The surface this binder covers, on a transcriptional regulator from Burkholderiales, is formed by two helical stretches and their neighbouring loops. It combines a nonpolar patch with a border of acidic and basic side chains.

Target sequence: MNEHPVEKAAALLGGYKALADRLGVSKSAVHQWKAEGRQVPPEHCPEIERLTLGAVRCEELNDKVDWAFVRRAGGQIPPCDEESVGGVPSPPK

The starting design, an 84-residue minibinder: GPDDLTYPLLGKTITFLTLKAYIAYLIDHGEELYSLRQLQRARDSIASVVRENEGKNREAMRQFKRLLRRLKRFVRRQERKAAQ

The predicted pose of the binder on its target:
Amino acid sequence: MNEHPVEKAAALLGGYKALADRLGVSKSAVHQWKAEGRQVPPEHCPEIERLTLGAVRCEELNDKVDWAFVRRAGGQIPPCDEESVGGVPSPPK
Amino acid sequence: GPDDLTYPLLGKTITFLTLKAYIAYLIDHGEELYSLRQLQRARDSIASVVRENEGKNREAMRQFKRLLRRLKRFVRRQERKAAQ
Repeated sequence: MNEHPVEKAAALLGGYKALADRLGVSKSAVHQWKAEGRQVPPEHCPEIERLTLGAVRCEELNDKVDWAFVRRAGGQIPPCDEESVGGVPSPPK
Repeated sequence: GPDDLTYPLLGKTITFLTLKAYIAYLIDHGEELYSLRQLQRARDSIASVVRENEGKNREAMRQFKRLLRRLKRFVRRQERKAAQ
């Protein structure tokens, strides 16, 4: 069960062509991401995660990105020093 | 390549690779996770980084400006939805 995460994503979305079409890339590009030493470009990782409803995670697709920063940046930024109008922004729950 | 360049964003120094991932994350997950004001702030922070690095590393700036345009279009769509 050590299926490559790209292969798992393709299977969940109905095949490599279906995945490629959703991402706006060629099928051959998707296959190349499985090659030794290659990873999914960071630009496509969140979309694959969303399309697979979280079954394939960004961290599986690319291990060079600091995903802890990415996931925290919008939701865990210290509360702004607030002169904001309306409700104080809060981290998402 | 340019992926190892670093930029200050939101109180941290991150690689360009991580910055590209963050922009993609905002576009693909942001509607579900963030308020419009949070998205607007993220857009403005990223735009500031682009302005402060104009004229440096031409390839990185081309990629960065392309991604910023996509983020700006996404945020404009969210603004229009909020106005309906």

All structures and binding outcomes here come from computation, and none has been measured.

The binder's first helix lies across the patch. Its A21 rests against the target's V65 and W67, its Y22 against V70 and A73, and its Y25 against P46, V70 and R71. Further along, its D28 and H29 meet the target helix that carries P46, E47 and R50. To one side, the binder's K12 and I14 reach from a strand to the target's F69. Each mutant is made from the template, meaning the best design so far, and is compared with it. Mutations are always in the binder.

On this prediction, R41I would make binding no different. The arginine, in the binder's second helix, lies against the target's C80, whereas isoleucine meets I77 instead. One contact at the edge of the site replaces another, apparently an even exchange, and the starting design remains the template.

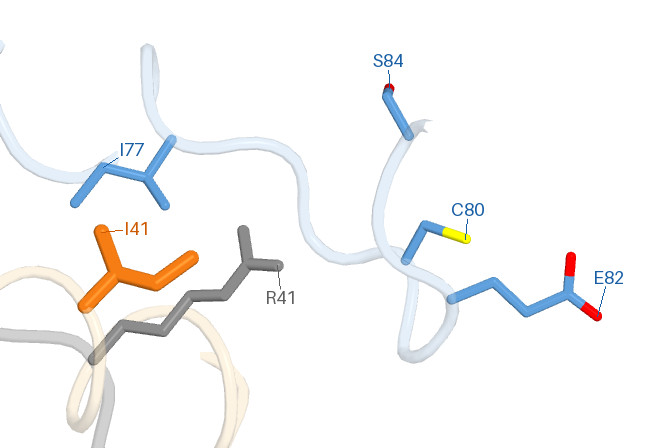
R41I near the target's I77 and C80, with the old side chain in gray, the new one in orange and target residues in blue. Throughout, dashed lines are the polar contacts of just the one model drawn; the description keeps to bonds found in a majority of the models.

Predicted affinity for the K12H mutant stays about the same. Lysine and histidine both lean on the target's F69 from the binder's second strand. A ring seems to cover this phenylalanine no better than the carbon chain of lysine does, and the mutation is not kept.

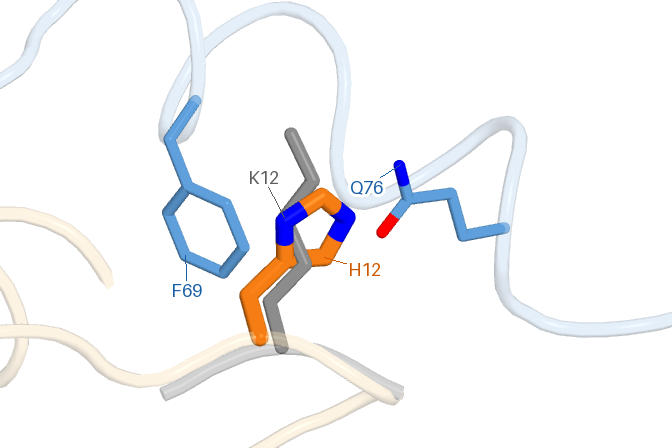
K12H beside the target's F69 and Q76.

Once L10F, A21E, D28T and R41P are made, the modelled interaction with the target is severely undermined. The mutant cannot be placed reliably, so only the old contacts offer clues. A21E would put a charge against the target's nonpolar V65 and W67, D28T gives up a salt bridge to its R50, and L10F adds bulk beside its A73 and I77. Proline may also disrupt the binder's second helix. Any of these could contribute, and none is carried forward.

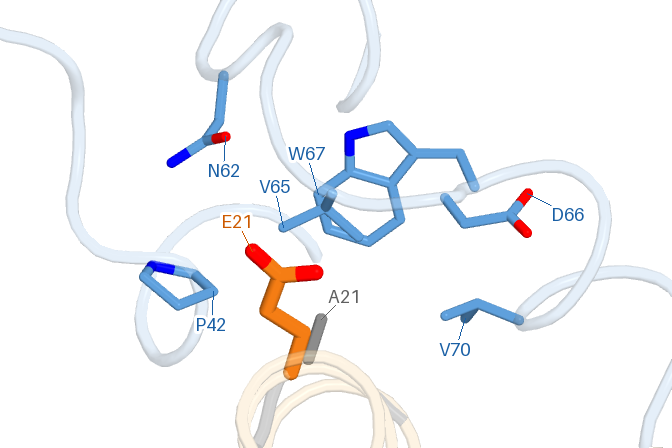
A21E laid onto the template's pose, near the target's V65, W67 and V70.

In this binder, A21H sharply reduces predicted binding. Alanine fits against the target's V65 and W67; histidine keeps V65 but leaves W67 for P42 and E43. Further along the helix, the binder's A24 loses the target's E43 and P46, and its D28 also loses P46. A few contacts form elsewhere without making up the loss. The likely reading is that the larger side chain props the helix away from the surface. The template keeps A21.

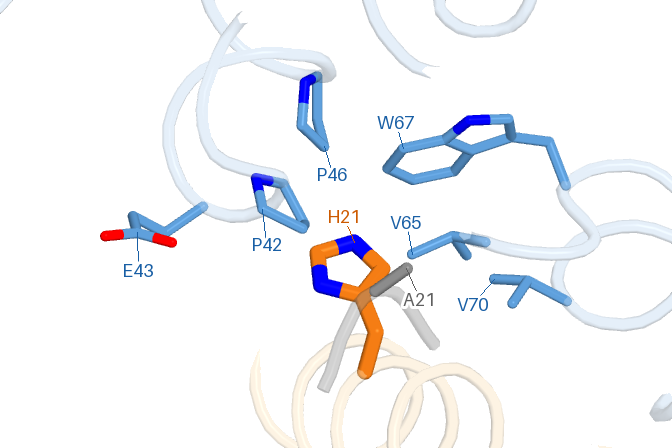
A21H among the target's P42, E43, V65 and W67.

On this prediction, K12R with H29F would make binding stronger. Arginine retains the contact with the target's F69 and adds a salt bridge to D66. At the binder's position 29, histidine touches only the target's P46, while phenylalanine also spreads over E49 and R50. Charged side chains have nonpolar stems, which can make a good seat for an aromatic ring. This mutant alone cannot divide the credit, and both mutations enter the template.

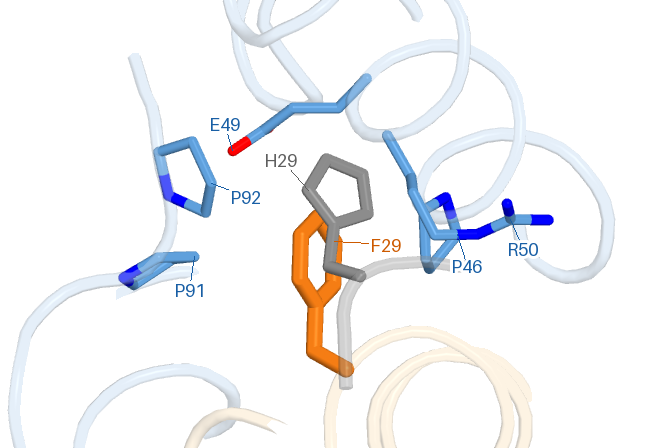
H29F beside the target's P46, E49 and R50.

Predicted affinity for the mutant combining K20P, D28G, F29Y and R37I goes down. Glycine loses the aspartate's contacts with the target's P46 and E47, and holds R50 by a backbone hydrogen bond in place of a salt bridge. Tyrosine hydrogen-bonds to the target's E49 but leaves P46, and isoleucine keeps its C80 but not P79. Proline and glycine both tend to destabilize helices, so placing them in the main binding helix is a plausible cause. The template is unchanged.

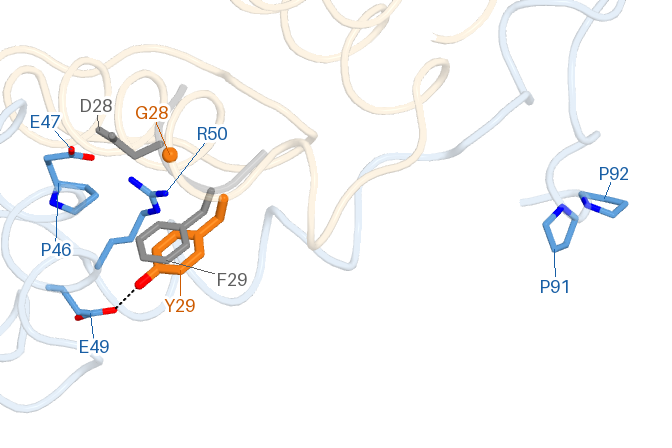
F29Y and D28G facing the target's P46, E47, E49 and R50.

Once L10Q, L33M, Q38F and R41F are made, the interaction is expected to be much weaker. Glutamine only grazes the target where leucine lay against A73 and I77. The binder's Q38 and R41 donate hydrogen bonds to the backbone of the target's loop, at G74, I77 and P78, which phenylalanine side chains cannot do. F38 still rests on that loop, but M33 and F41 have no lasting contact. Lost hydrogen bonds and lost nonpolar cover may both matter, and the set is dropped.

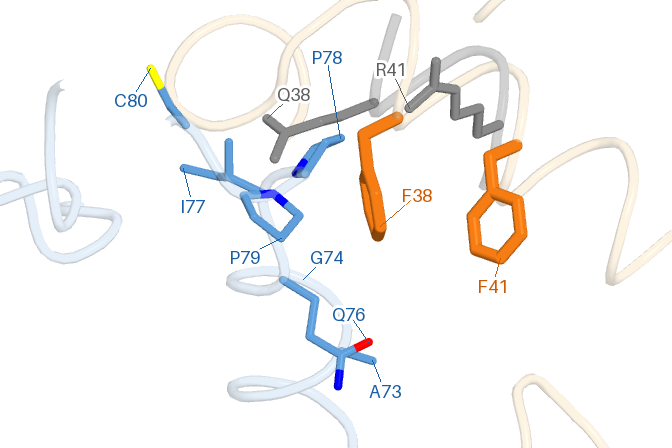
Q38F and R41F along the target's G74, Q76, I77 and P78.

In this binder, L19F boosts predicted binding. Position 19 is in the first helix, yet neither leucine nor phenylalanine makes sustained contact with the target. The neighbouring L17 and T18 even lose some packing around the target's V65 and D66. The contacts do not explain the gain, although an effect on the binder's own fold is possible. F19 joins the template.

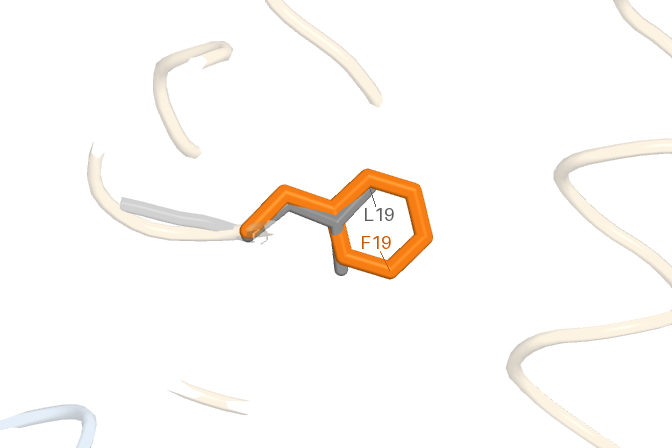
L19F, with no target residue close enough to draw.

On this prediction, T15L, L17V, S35W and L67M together would make binding far weaker. No dependable bound arrangement emerges. Of the original residues, only L17 has a firm hold on the target, at P42 and K64. Valine is shorter and less suited to a helix, but the cause cannot be assigned, and the template stands.

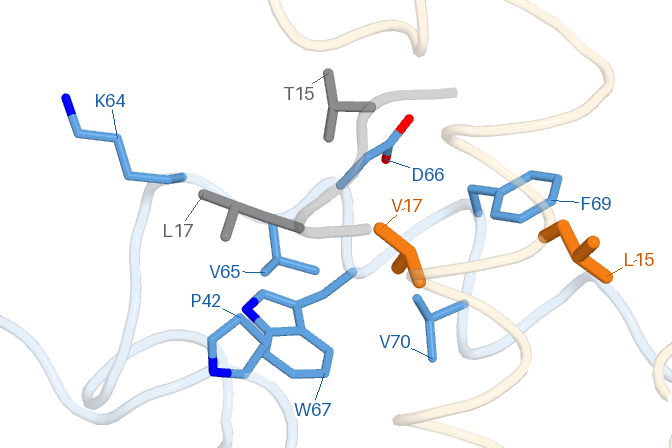
L17V and T15L laid onto the template's pose, near the target's P42, K64, V65 and D66.

Predicted affinity for the mutant carrying L17Q, D28Y, F64L and Q78M goes up. The binder's D28 has a mixed environment, pairing with the target's R50 while sitting close to the like charge of E47. Tyrosine removes that charge, hydrogen-bonds to E47 and lies along P46, E47 and R50. Q17 keeps the target's P42 but releases K64, and the binder's K20 and A21 now also meet P42. The two mutations in the third helix make no steady contact. Relief of repulsion is an attractive explanation, though it is not isolated here. All four mutations pass into the template.

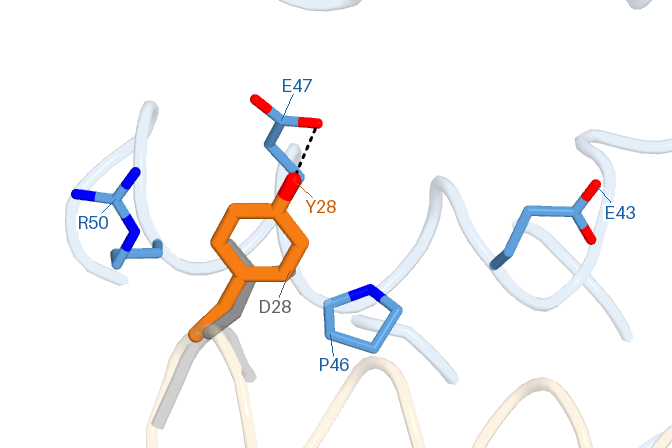
D28Y beside the target's P46, E47 and R50.

Once A47E is made, the modelled interaction is preserved much as in the template. This position in the binder's second helix does not engage the target with either side chain, which probably explains why the added charge matters so little. Alanine stays.

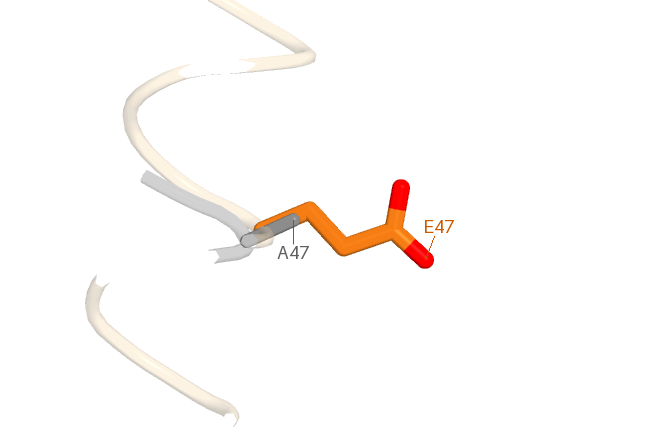
A47E, with no target residue within drawing range.

In this binder, A21M with A24I greatly reduces predicted binding. Methionine keeps alanine's partners on the target, P42, V65 and W67, and adds E43, while isoleucine still meets E43 and P46. However, the binder's Q17 and K20 come away from P42, and K20 loses its salt bridge to E43. As with A21H, extra bulk on this face seems to displace neighbouring residues, even when the new side chains find contacts of their own. Both alanines are retained.

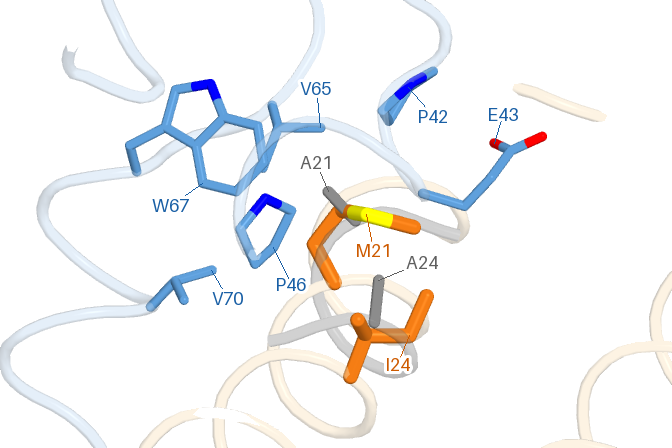
A21M and A24I against the target's P42, E43, P46, V65 and W67.

On this prediction, R12L would leave binding essentially no different. Leucine still covers the target's F69 but cannot form the salt bridge to D66. That bridge therefore appears dispensable, which suggests that H29F supplied most of the earlier gain it shared with K12R. The template keeps R12.

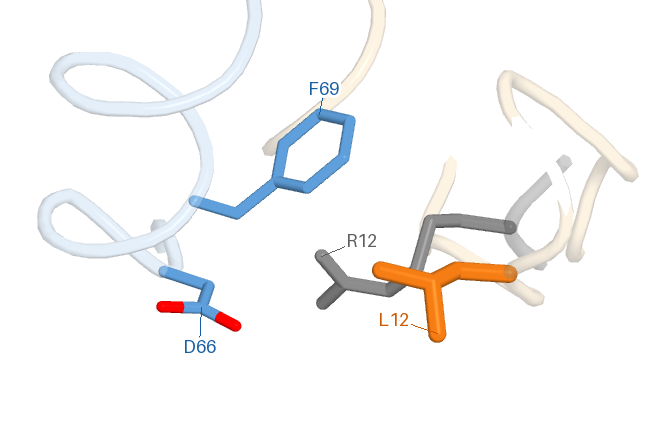
R12L beside the target's D66 and F69.

Predicted affinity for the mutant with L9F, Y22N, Y25A and Y28R goes down steeply. The binder's Y22 and Y25 together cover the target's P46, V70, R71 and A73, whereas asparagine and alanine only brush the surface. Arginine forms a salt bridge to the target's E47 and phenylalanine settles on its F69, but the binder shifts and other contacts along the first helix slip. Loss of the central aromatic rings is the likeliest cause, though neither is tested alone. The mutant is set aside.

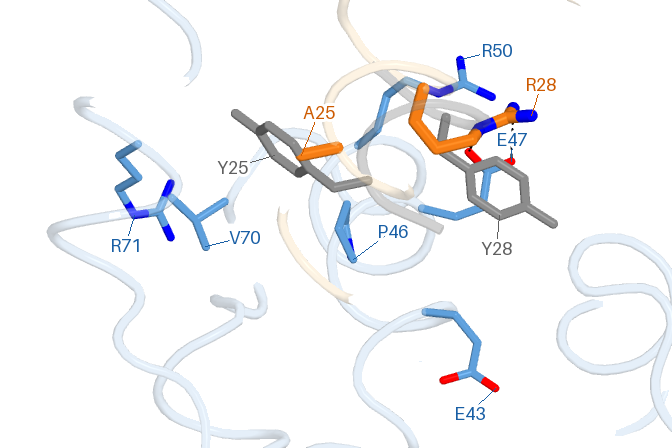
Y28R and Y25A near the target's P46, E47, R50, V70 and R71.

Once F29Y is made, the computed interaction is about as strong as the template's. The ring stays on the target's P46 and R50, and a hydrogen bond to E49 replaces packing against it. The target's R50 also gains a salt bridge from the binder's E32 while losing contact with Y28. Either ring seems to serve, which points to the other mutations in the earlier weakened mutant containing F29Y. F29 remains.

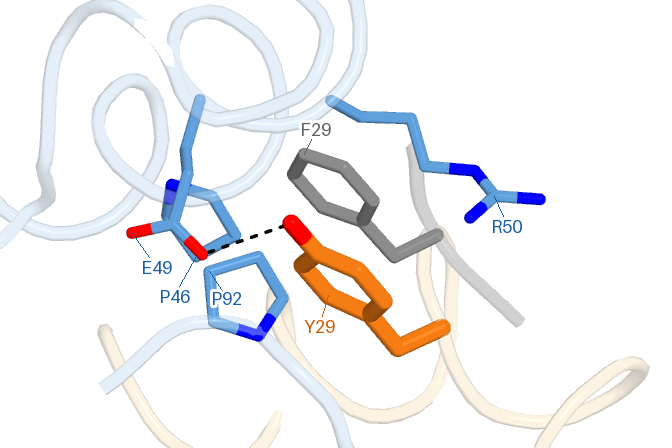
F29Y beside the target's P46, E49 and R50.

In this binder, the combination of L10Y, I14Y, A24Y and L67K is predicted to reduce binding greatly. Y10 reaches more of the target, including Q76 and I77, and Y14 stays on its F69. Y24, however, keeps the target's E43 but loses P46, and lysine gives up the contact that the binder's L67 makes with E43. The binder's K20 and A21 also leave P42. Crowding at position 24 would fit the A21M and A24I result, but remains an inference. None of the four is kept.

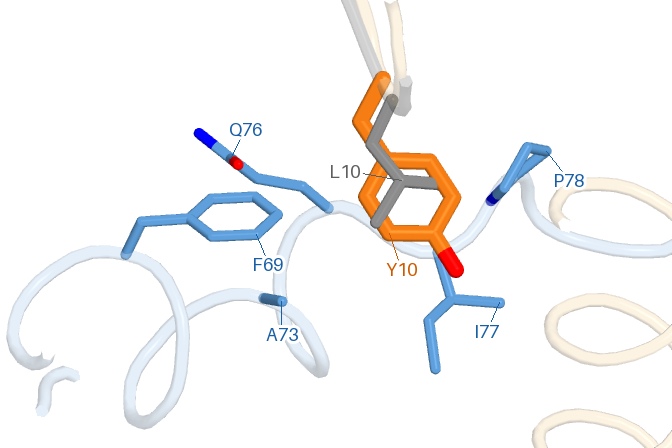
L10Y near the target's F69, A73, Q76 and I77, with the template laid onto the mutant's pose.

On this prediction, Y28Q would make no appreciable difference to binding. Glutamine lies along the same target residues, P46, E47 and R50, and hydrogen-bonds to R50 instead of E47. An aromatic ring thus seems unnecessary here, since another neutral hydrogen-bonding side chain suits this pair of opposite charges about as well. Y28 stays in the template.

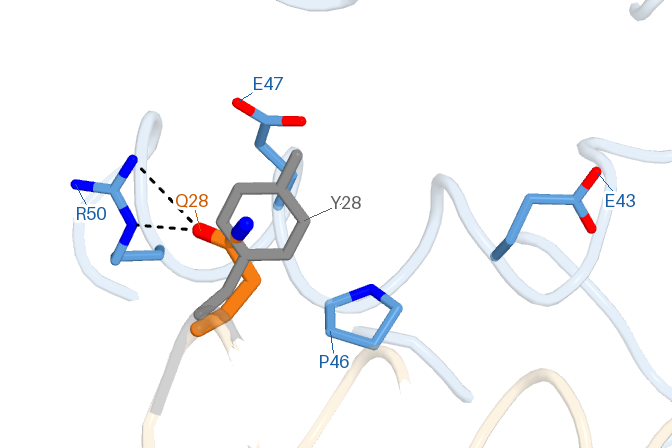
Y28Q beside the target's P46, E47 and R50.

Predicted affinity for the L10Y mutant stays about the same. Leucine, in a binder loop, touches the target's A73, and tyrosine extends that contact to Q76, I77 and P78. Wider coverage at the rim brings no clear benefit, and the mutation is not adopted. Its neutrality suggests that the large loss seen alongside I14Y, A24Y and L67K depends on one or more of those mutations.

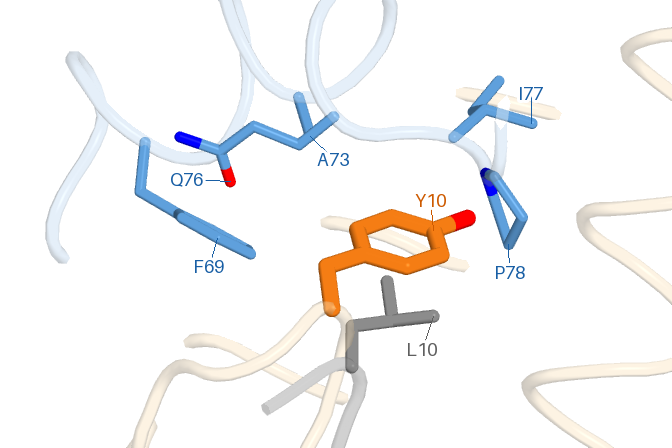
L10Y beside the target's A73, Q76, I77 and P78.

The best design overall carries K12R, L17Q, L19F, D28Y, H29F, F64L and Q78M. It is predicted to bind far better than the starting design, and its interface is modelled with confidence.

Final sequence: GPDDLTYPLLGRTITFQTFKAYIAYLIYFGEELYSLRQLQRARDSIASVVRENEGKNREAMRQLKRLLRRLKRFVRRMERKAAQ

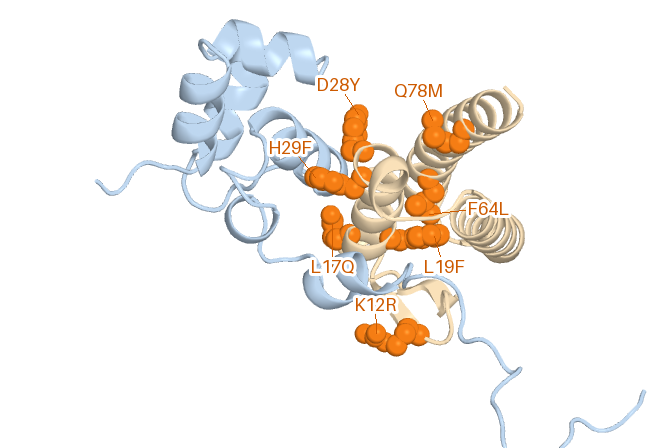
The final complex, with the target in pale blue, the binder in pale orange and side chains that differ from the start as orange spheres.

The predictions favor a binder whose first helix sits close against this target. That calls for small side chains at binder positions 21 and 24, with alanine facing the target's P42, V65 and W67 at the former and E43 and P46 at the latter. The evidence is firmest for position 21, which is tested alone. Around them, the favored designs keep tyrosines at 22 and 25 to cover the target's P46, V70, R71 and A73.

Toward the end of the helix, the predictions prefer a neutral hydrogen-bonding residue at binder position 28, tyrosine or glutamine, beside the target's E47 and R50, and phenylalanine or tyrosine at 29 over its P46 and R50. They also favor phenylalanine at 19, for reasons the contacts do not reveal. The rim is more forgiving: binder position 12 covers the target's F69 with varied side chains, position 10 accepts leucine or tyrosine, and position 41 arginine or isoleucine.

The clearest thing to avoid is bulk at binder position 21. Mutants with several changes also argue, less directly, against charge there, large residues at 24, trimming the central tyrosines, proline or glycine within the helices, and removing the hydrogen bonds to the backbone of the target's loop.